The site on this NinB family protein poses a mixed chemical problem. Its helices expose aromatic and aliphatic side chains beside charged ones, and a neighboring strand offers backbone hydrogen bonds. A binder has to cover the greasy surface without burying polar groups unpaired.

Target sequence: MKLATESDRTRFIAFVQGQPLPLDVDCKPWRKSRSNDQNAMLWAMYAPLAEHMGYDAEDVHEWMCGHFWGWKDIKVPKTPRNPEGLASVPMRSTTRDENGKRNVIDKATFSKFVEMVDRVAAQAGVFIPMREAA

Starting binder, a 120-residue nanobody: QVQLVESGGGLVQAGGSLRLSCAASGFNFAIDIMGWYRQAPGKQRELVAAIQALSNTEYADFVEGRFTISRGNAKNTVYLQMNSLSVEDTAVYYCATLEPGAGGIAYRYWGQGTQVTVSS

A model of the two together, with the target as the first chain:
Amino acid sequence: MKLATESDRTRFIAFVQGQPLPLDVDCKPWRKSRSNDQNAMLWAMYAPLAEHMGYDAEDVHEWMCGHFWGWKDIKVPKTPRNPEGLASVPMRSTTRDENGKRNVIDKATFSKFVEMVDRVAAQAGVFIPMREAA
Amino acid sequence: QVQLVESGGGLVQAGGSLRLSCAASGFNFAIDIMGWYRQAPGKQRELVAAIQALSNTEYADFVEGRFTISRGNAKNTVYLQMNSLSVEDTAVYYCATLEPGAGGIAYRYWGQGTQVTVSS
Repeated sequence: MKLATESDRTRFIAFVQGQPLPLDVDCKPWRKSRSNDQNAMLWAMYAPLAEHMGYDAEDVHEWMCGHFWGWKDIKVPKTPRNPEGLASVPMRSTTRDENGKRNVIDKATFSKFVEMVDRVAAQAGVFIPMREAA
Repeated sequence: QVQLVESGGGLVQAGGSLRLSCAASGFNFAIDIMGWYRQAPGKQRELVAAIQALSNTEYADFVEGRFTISRGNAKNTVYLQMNSLSVEDTAVYYCATLEPGAGGIAYRYWGQGTQVTVSS
């Protein structure tokens, strides 16, 4: 929950006053994040790619993260086609660092990521109907 | 079903050159990562070079500028141009691909390998 105004703070204090004890509360400074609006735009870009590739949009997202930040190897069960038991996961994502902790990339990095997704789609012959932000 | 076929291996003198080829079938999407790995006797399989859909390339440190990975006119074909070969480059060279999978895991698939032997 974001406390953006004094009214929000007042409502939160009233809420806390009405809660039974003991109570565990964690407060931290709010930071502007690209997550909600930019995520919606990014996931809309994935729709035509996912349809073209025959994968879920979540899998496309992970693939693009690996393209952008690289891959780290993991061990998986060996099969005749993969006798070394090698697979990979992205080094990080747009919202989580190498350790899996929440770490949202800044606007400049996000713009470069979107540019990479556009170039990959173009090379694959996939049109992405995007709305340019002014 | 993906099939990877390597070719171009053989015996070569130190300082010489070879060009390896890998053709993939069962792929119809140019986004896949393709690459070359090698395995010398008693060693683990190691990355040599990889190329991504945008022709971005990656090389192992031991390549030291001697090898070049490229994509053919058909995007399902990759080459490894190997120059200035030394005895330490002797290994089985495998073509490999990295495909998207469920849960954010990308799986590797391998060819049968082609032998490169460098004589002194």

Numbering runs sequentially along each chain, not by an antibody scheme. All structures and binding effects here are computed and would need experimental confirmation. Each candidate is built on the working design, the best so far, and its mutations carry forward only if predicted binding improves.

## Candidate 1: A53N+E99Y

Predicted binding after A53N+E99Y is worse than that of the starting design. Binder A53 in CDR2 only grazes target H67 and Q123, and E99 in CDR3 grazes target W63. The variant cannot be placed reliably, so the cause stays open.

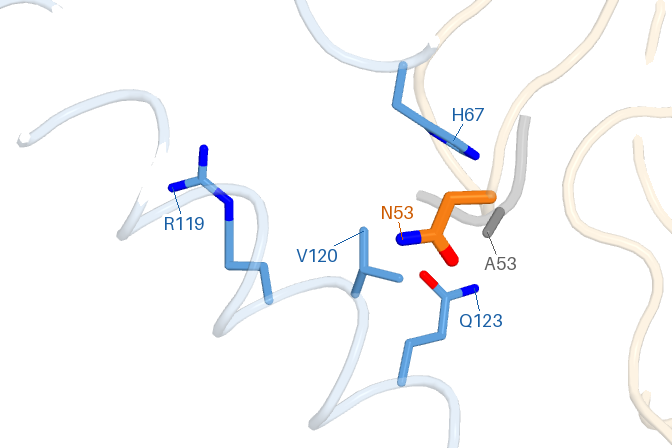
A53N overlaid on the earlier pose, with the old side chain gray, the new one orange, and target H67, R119, V120 and Q123 blue. Throughout, dashed lines are the polar contacts of just the one model drawn; a bond that most other predictions lack is treated as absent in the text.

## Candidate 2: A106Y+R108L

A106Y+R108L is flagged as probably looser than the working design. Binder A106 and R108 pair with the backbone of target S88 and L86, and R108 forms a salt bridge with target D73. No dependable pose emerges; tyrosine may crowd the pairing, and leucine cannot keep the bridge.

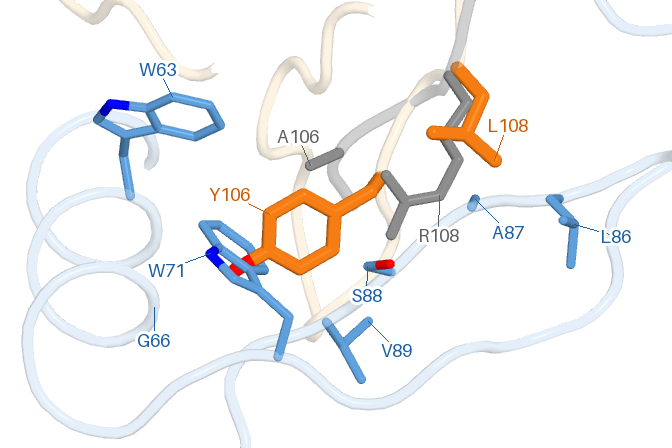
A106Y+R108L overlaid on the earlier pose, near target W63, W71, L86 and S88.

## Candidate 3: Q52D+Y107R

If the binder takes on Q52D+Y107R, its engagement is expected to be impaired. Binder Q52 rests against target H67, and Y107 against target V76 and A87. Arginine may suit that nonpolar patch poorly, though the new geometry is uncertain.

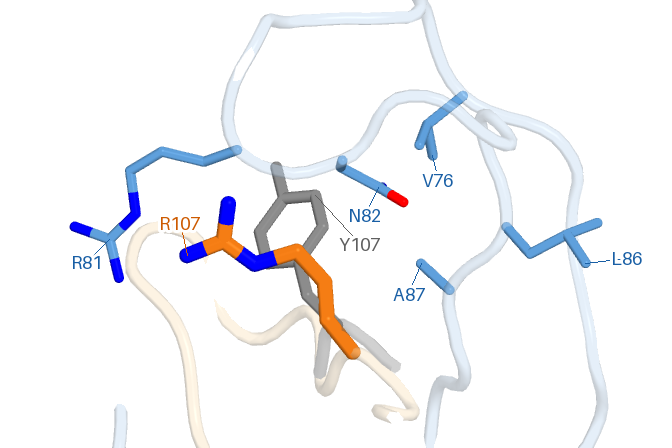
Y107R among target V76, R81, N82, L86 and A87.

## Candidate 4: E99V+A102R

Carrying E99V+A102R, the binder is predicted to bind better, and both mutations enter the working design. Where binder A102 merely brushes target D59, arginine forms a salt bridge with it and lies against target Y55. Binder position 99 stays peripheral. Charge complementarity plausibly helps, but neither mutation is tested alone.

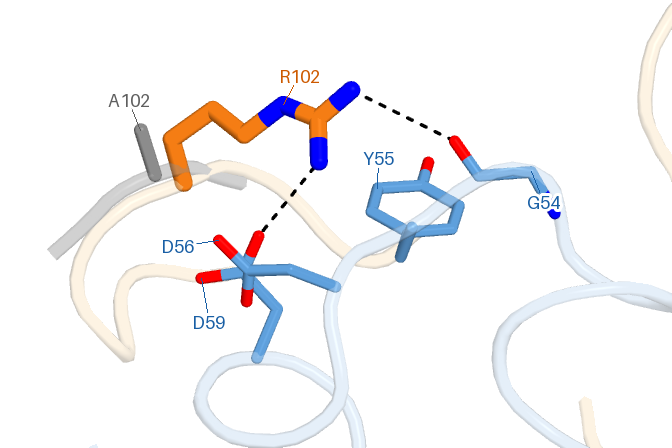
A102R beside target G54, Y55, D56 and D59.

## Candidate 5: N28V+L54T

The sequence containing N28V+L54T binds with about unchanged tightness in the model. Binder L54 covers target R119 and V120, whereas threonine, in a shifted pose, only skims target F68 and G70. Binder position 28 stays marginal. A new hydrogen bond from binder D32 to target H67 may offset the lost packing.

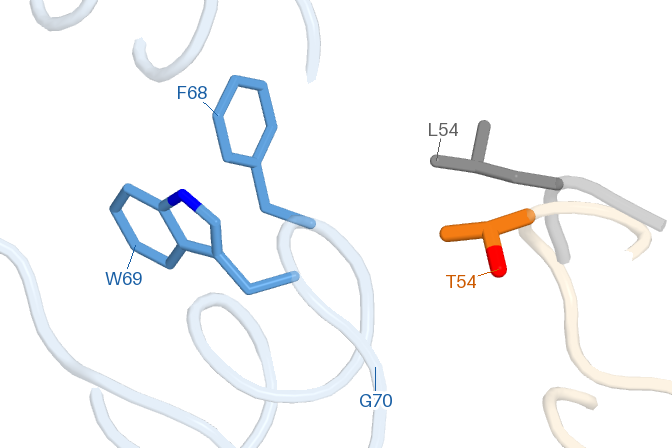
L54T near target F68, W69 and G70, with the old binder overlaid on the new pose.

## Candidate 6: L98Y+P100W

Against the working design, L98Y+P100W is predicted to give a far poorer binder. Binder L98 sits against target W63, W71 and S88, while P100 fits against target Y55 and W63. Larger rings may overfill this space, but there is no trustworthy pose to check.

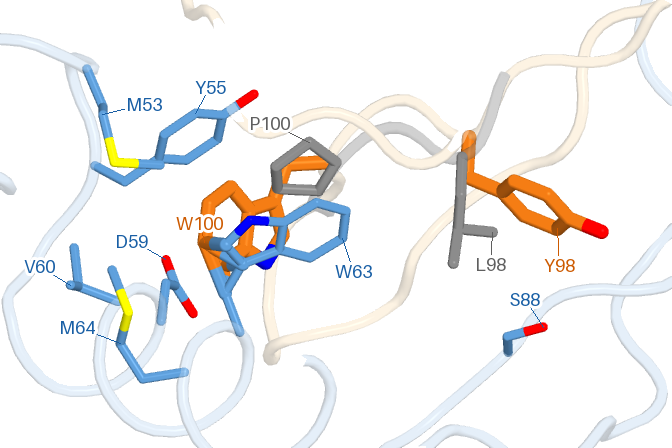
L98Y+P100W among target M53, Y55, W63 and S88.

## Candidate 7: D32W+L98Y

Computed binding after D32W+L98Y is on par with the working design. Binder W32, like the aspartate, hardly reaches target W63. Binder Y98 keeps target W71 and S88 but gives up W63. This tolerance points toward P100W as the main problem in candidate 6.

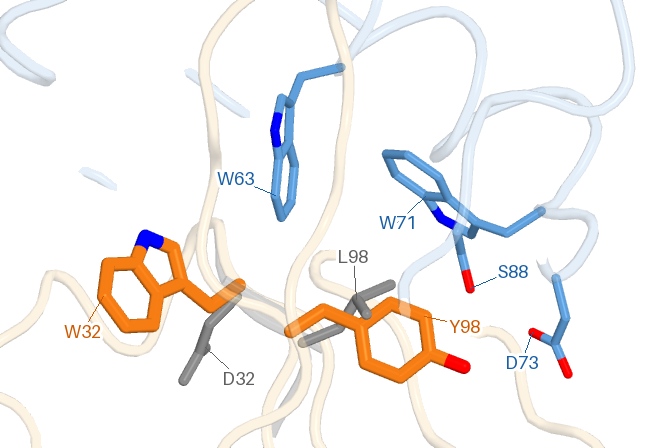
D32W+L98Y near target W63, W71, D73 and S88.

## Candidate 8: I31R+D32E

The prediction flags I31R+D32E as much looser. In CDR1, binder I31 nestles against target M53 and V120, while D32 makes little contact. The variant has no reliable placement; pushing a charge into that hydrophobic patch is a likely cost.

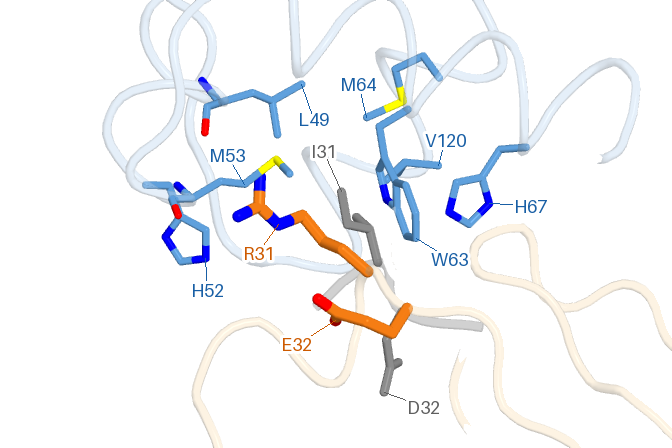
I31R+D32E overlaid on the earlier pose, near target L49, M53, W63 and V120.

## Candidate 9: A30L+D32L

With A30L+D32L, engagement is expected to be preserved. Binder A30 leans on target A124, but leucine only grazes target H52 and A124, and binder L32 finds no lasting partner. Added hydrophobic surface seems to earn little unless it is buried.

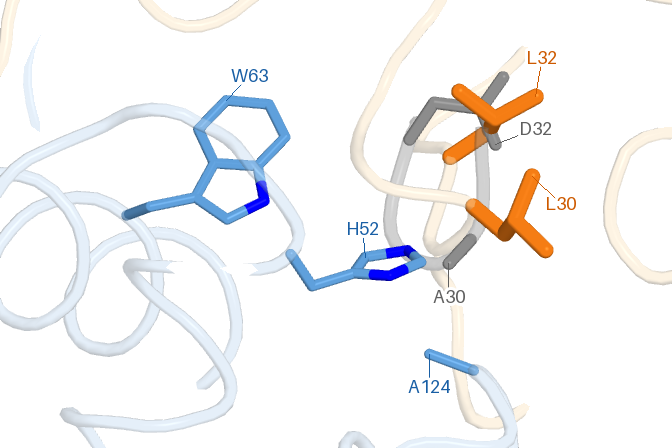
A30L+D32L near target H52, W63 and A124.

## Candidate 10: I31F+R102P

Carrying I31F+R102P, the binder is modelled to bind worse. Binder F31 extends the isoleucine's packing to target L49, W63, M64 and A124. Binder P102, however, loses the salt bridge to target D59 and the contact with Y55, which may outweigh that gain.

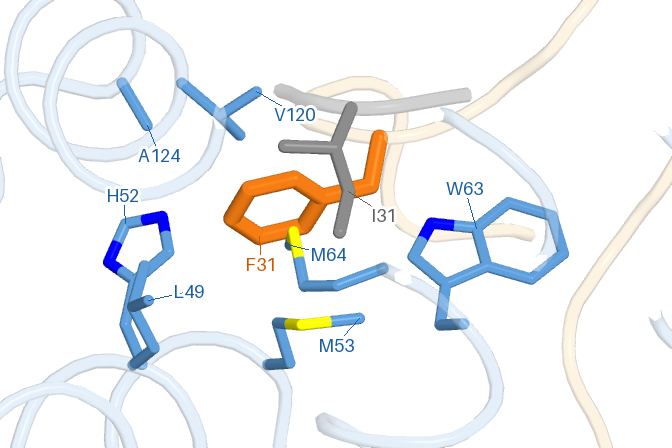
I31F among target L49, M53, W63, M64, V120 and A124.

## Candidate 11: I105L+Y107P

The sequence containing I105L+Y107P is predicted to bind far more loosely. Binder I105 only skims the target strand, and Y107 rests on target A87. No credible pose results, but proline restricts the backbone and could distort the neighboring pairing of binder A106 with target S88.

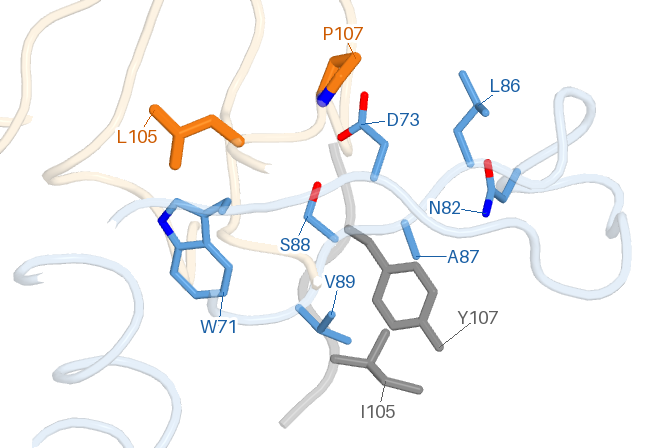
I105L+Y107P overlaid on the earlier pose, along target L86, A87, S88 and V89.

## Candidate 12: P100W+G101W

P100W+G101W is predicted to leave a much poorer binder. Binder P100 packs against target Y55 and W63 and makes a backbone hydrogen bond to Y55, while G101 lies near target D59. The new arrangement is unresolved, but as in candidate 6, the loop may lack room for tryptophan.

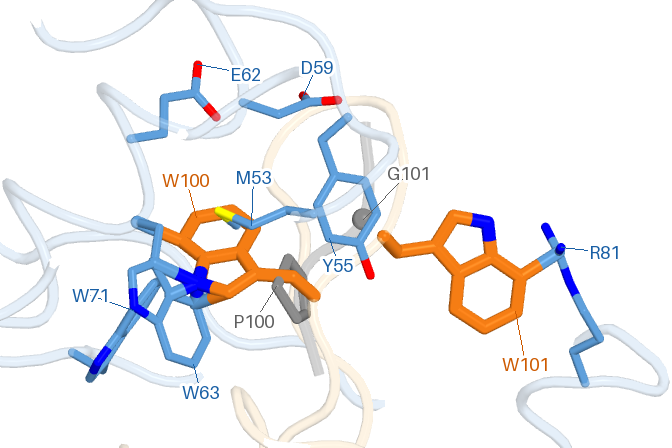
P100W+G101W among target M53, Y55, D59, E62 and W63.

## Candidate 13: D32A+I105R

Predicted binding after D32A+I105R is better, and both mutations join the working design. Binder R105 lies across target I74, V76 and A87, more contact than isoleucine makes, presumably using its long aliphatic stem. Binder A32 remains marginal, and G104 gains a backbone hydrogen bond to target D59. The credit cannot be divided between the mutations.

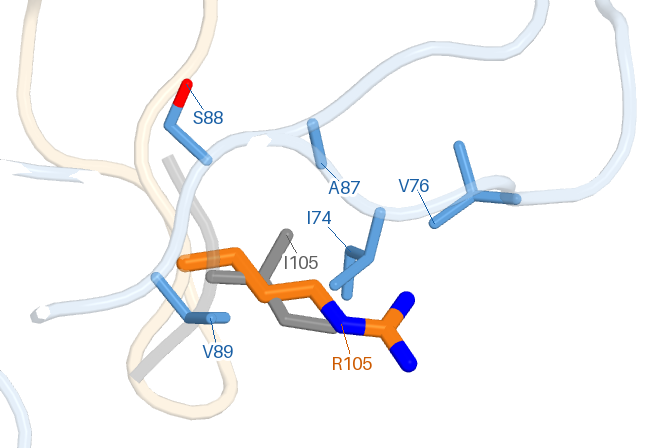
I105R beside target I74, V76, A87, S88 and V89.

## Candidate 14: G101N+A106H

G101N+A106H is flagged as far looser in the model. Binder H106 keeps the backbone pairing with target S88, and N101 makes little contact. Binder G104 loses its bond to target D59, and R105 leaves target I74 and A87. The larger side chains may displace the loop, though these changes only partly explain so large a drop.

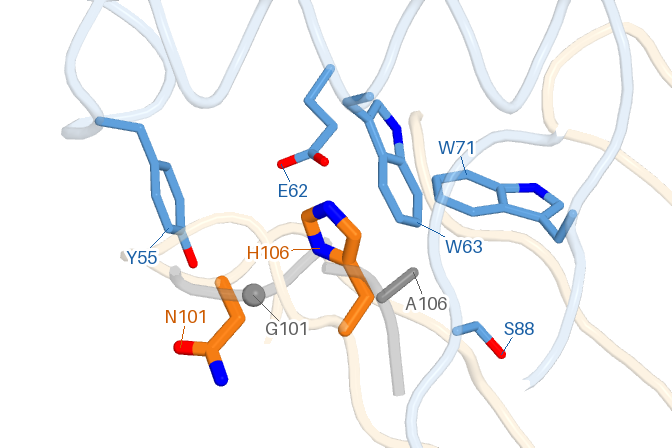
G101N+A106H near target Y55, E62, W63, W71 and S88.

## Candidate 15: L98F+G101A

If the binder takes on L98F+G101A, engagement is predicted to suffer. Binder F98 keeps target W63 and W71 and adds S88, while A101 stays peripheral. Binder I33 loses target W71 and R105 loses target I74, so extra bulk or reduced loop flexibility may unsettle nearby packing.

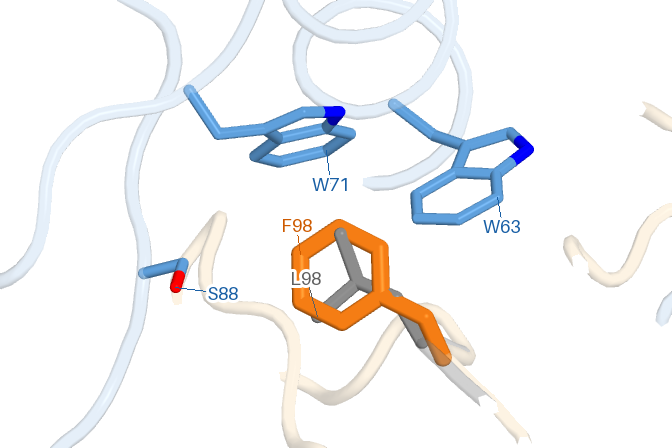
L98F beside target W63, W71 and S88.

## Candidate 16: I31L+Y107H

Carrying I31L+Y107H, the binder is expected to bind worse. Binder L31 adds target A124 to its packing but loses the backbone hydrogen bond to target W63. Binder H107 scarcely reaches target A87, which tyrosine covers. Either loss could matter.

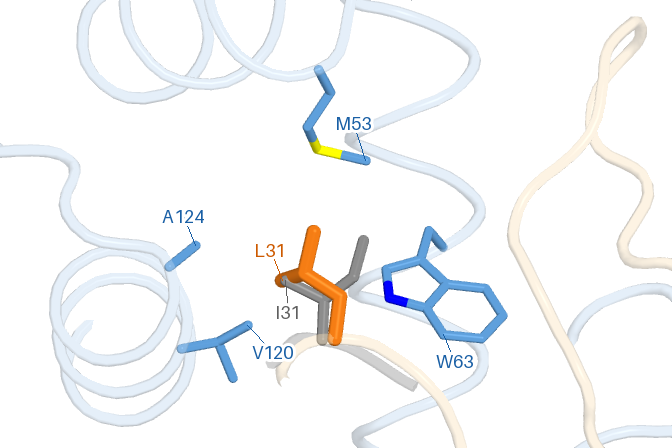
I31L among target M53, W63, V120 and A124.

## Candidate 17: I31F+Q52D

The sequence containing I31F+Q52D is computed to bind more tightly and becomes the working design. Binder F31 spans target L49, H52, M53, V120 and A124 and keeps the backbone bond to W63. Binder D52 stays against target H67 but loses its hydrogen bond. Fuller hydrophobic packing is the likely gain. Both mutations appear earlier in losing pairs, which casts suspicion on their partners there, R102P and Y107R.

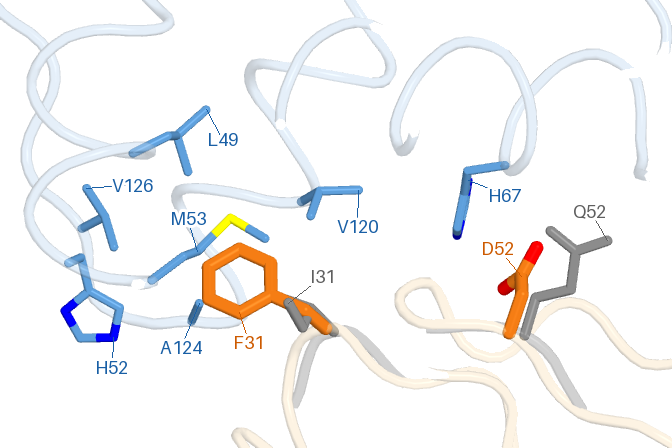
I31F+Q52D among target L49, H52, M53, H67, V120 and A124.

## Candidate 18: V99T+G103Q

Against the working design, V99T+G103Q is predicted to leave binding about unchanged. Binder position 99 still only grazes target W63. Binder Q103, like glycine, bonds to target D59 through its backbone, which may explain why the side chain matters little.

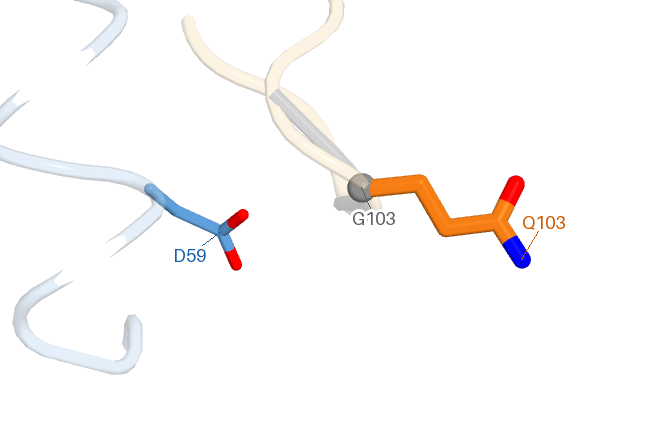
G103Q beside target D59.

## What the target favors

Candidate 17 is the best overall, predicted to bind far better than the start, with a confidently modelled interface. It carries I31F+D32A+Q52D+E99V+A102R+I105R.

Final sequence: QVQLVESGGGLVQAGGSLRLSCAASGFNFAFAIMGWYRQAPGKQRELVAAIDALSNTEYADFVEGRFTISRGNAKNTVYLQMNSLSVEDTAVYYCATLVPGRGGRAYRYWGQGTQVTVSS

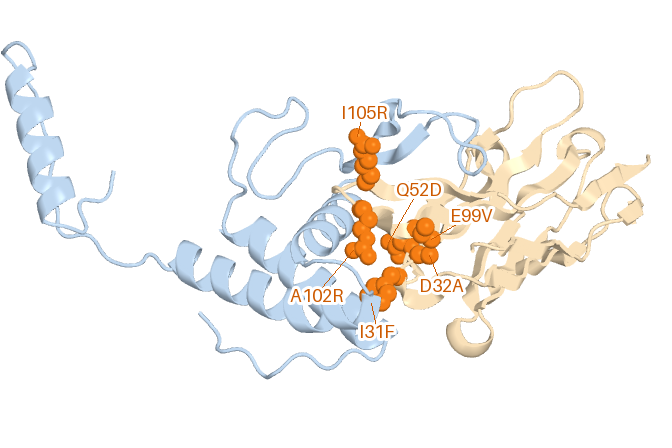
The final complex, with the target pale blue, the binder pale orange, and side chains that differ from the start as orange spheres.

Because mutations come in pairs, preferences at single positions are inferences. The predictions favor a hydrophobic center: an aromatic ring at binder position 31 against target L49, M53, V120 and A124, aliphatic binder I33 and L98 over target W63 and W71, and compact binder P100 against target Y55 and W63.

Around that center, they favor binder R102 pairing with target D59, a small residue at binder 106 for backbone pairing with target S88, and the long R105 and aromatic Y107 of the binder over target A87. Binder positions 30, 32 and 103 appear more forgiving.

The predictions argue against a charge at binder 31, tryptophan at 100, bulky rings at 106, and replacing G101, R102 or Y107. Extra size appears to help where it meets a complementary surface and leaves the backbone hydrogen bonds intact.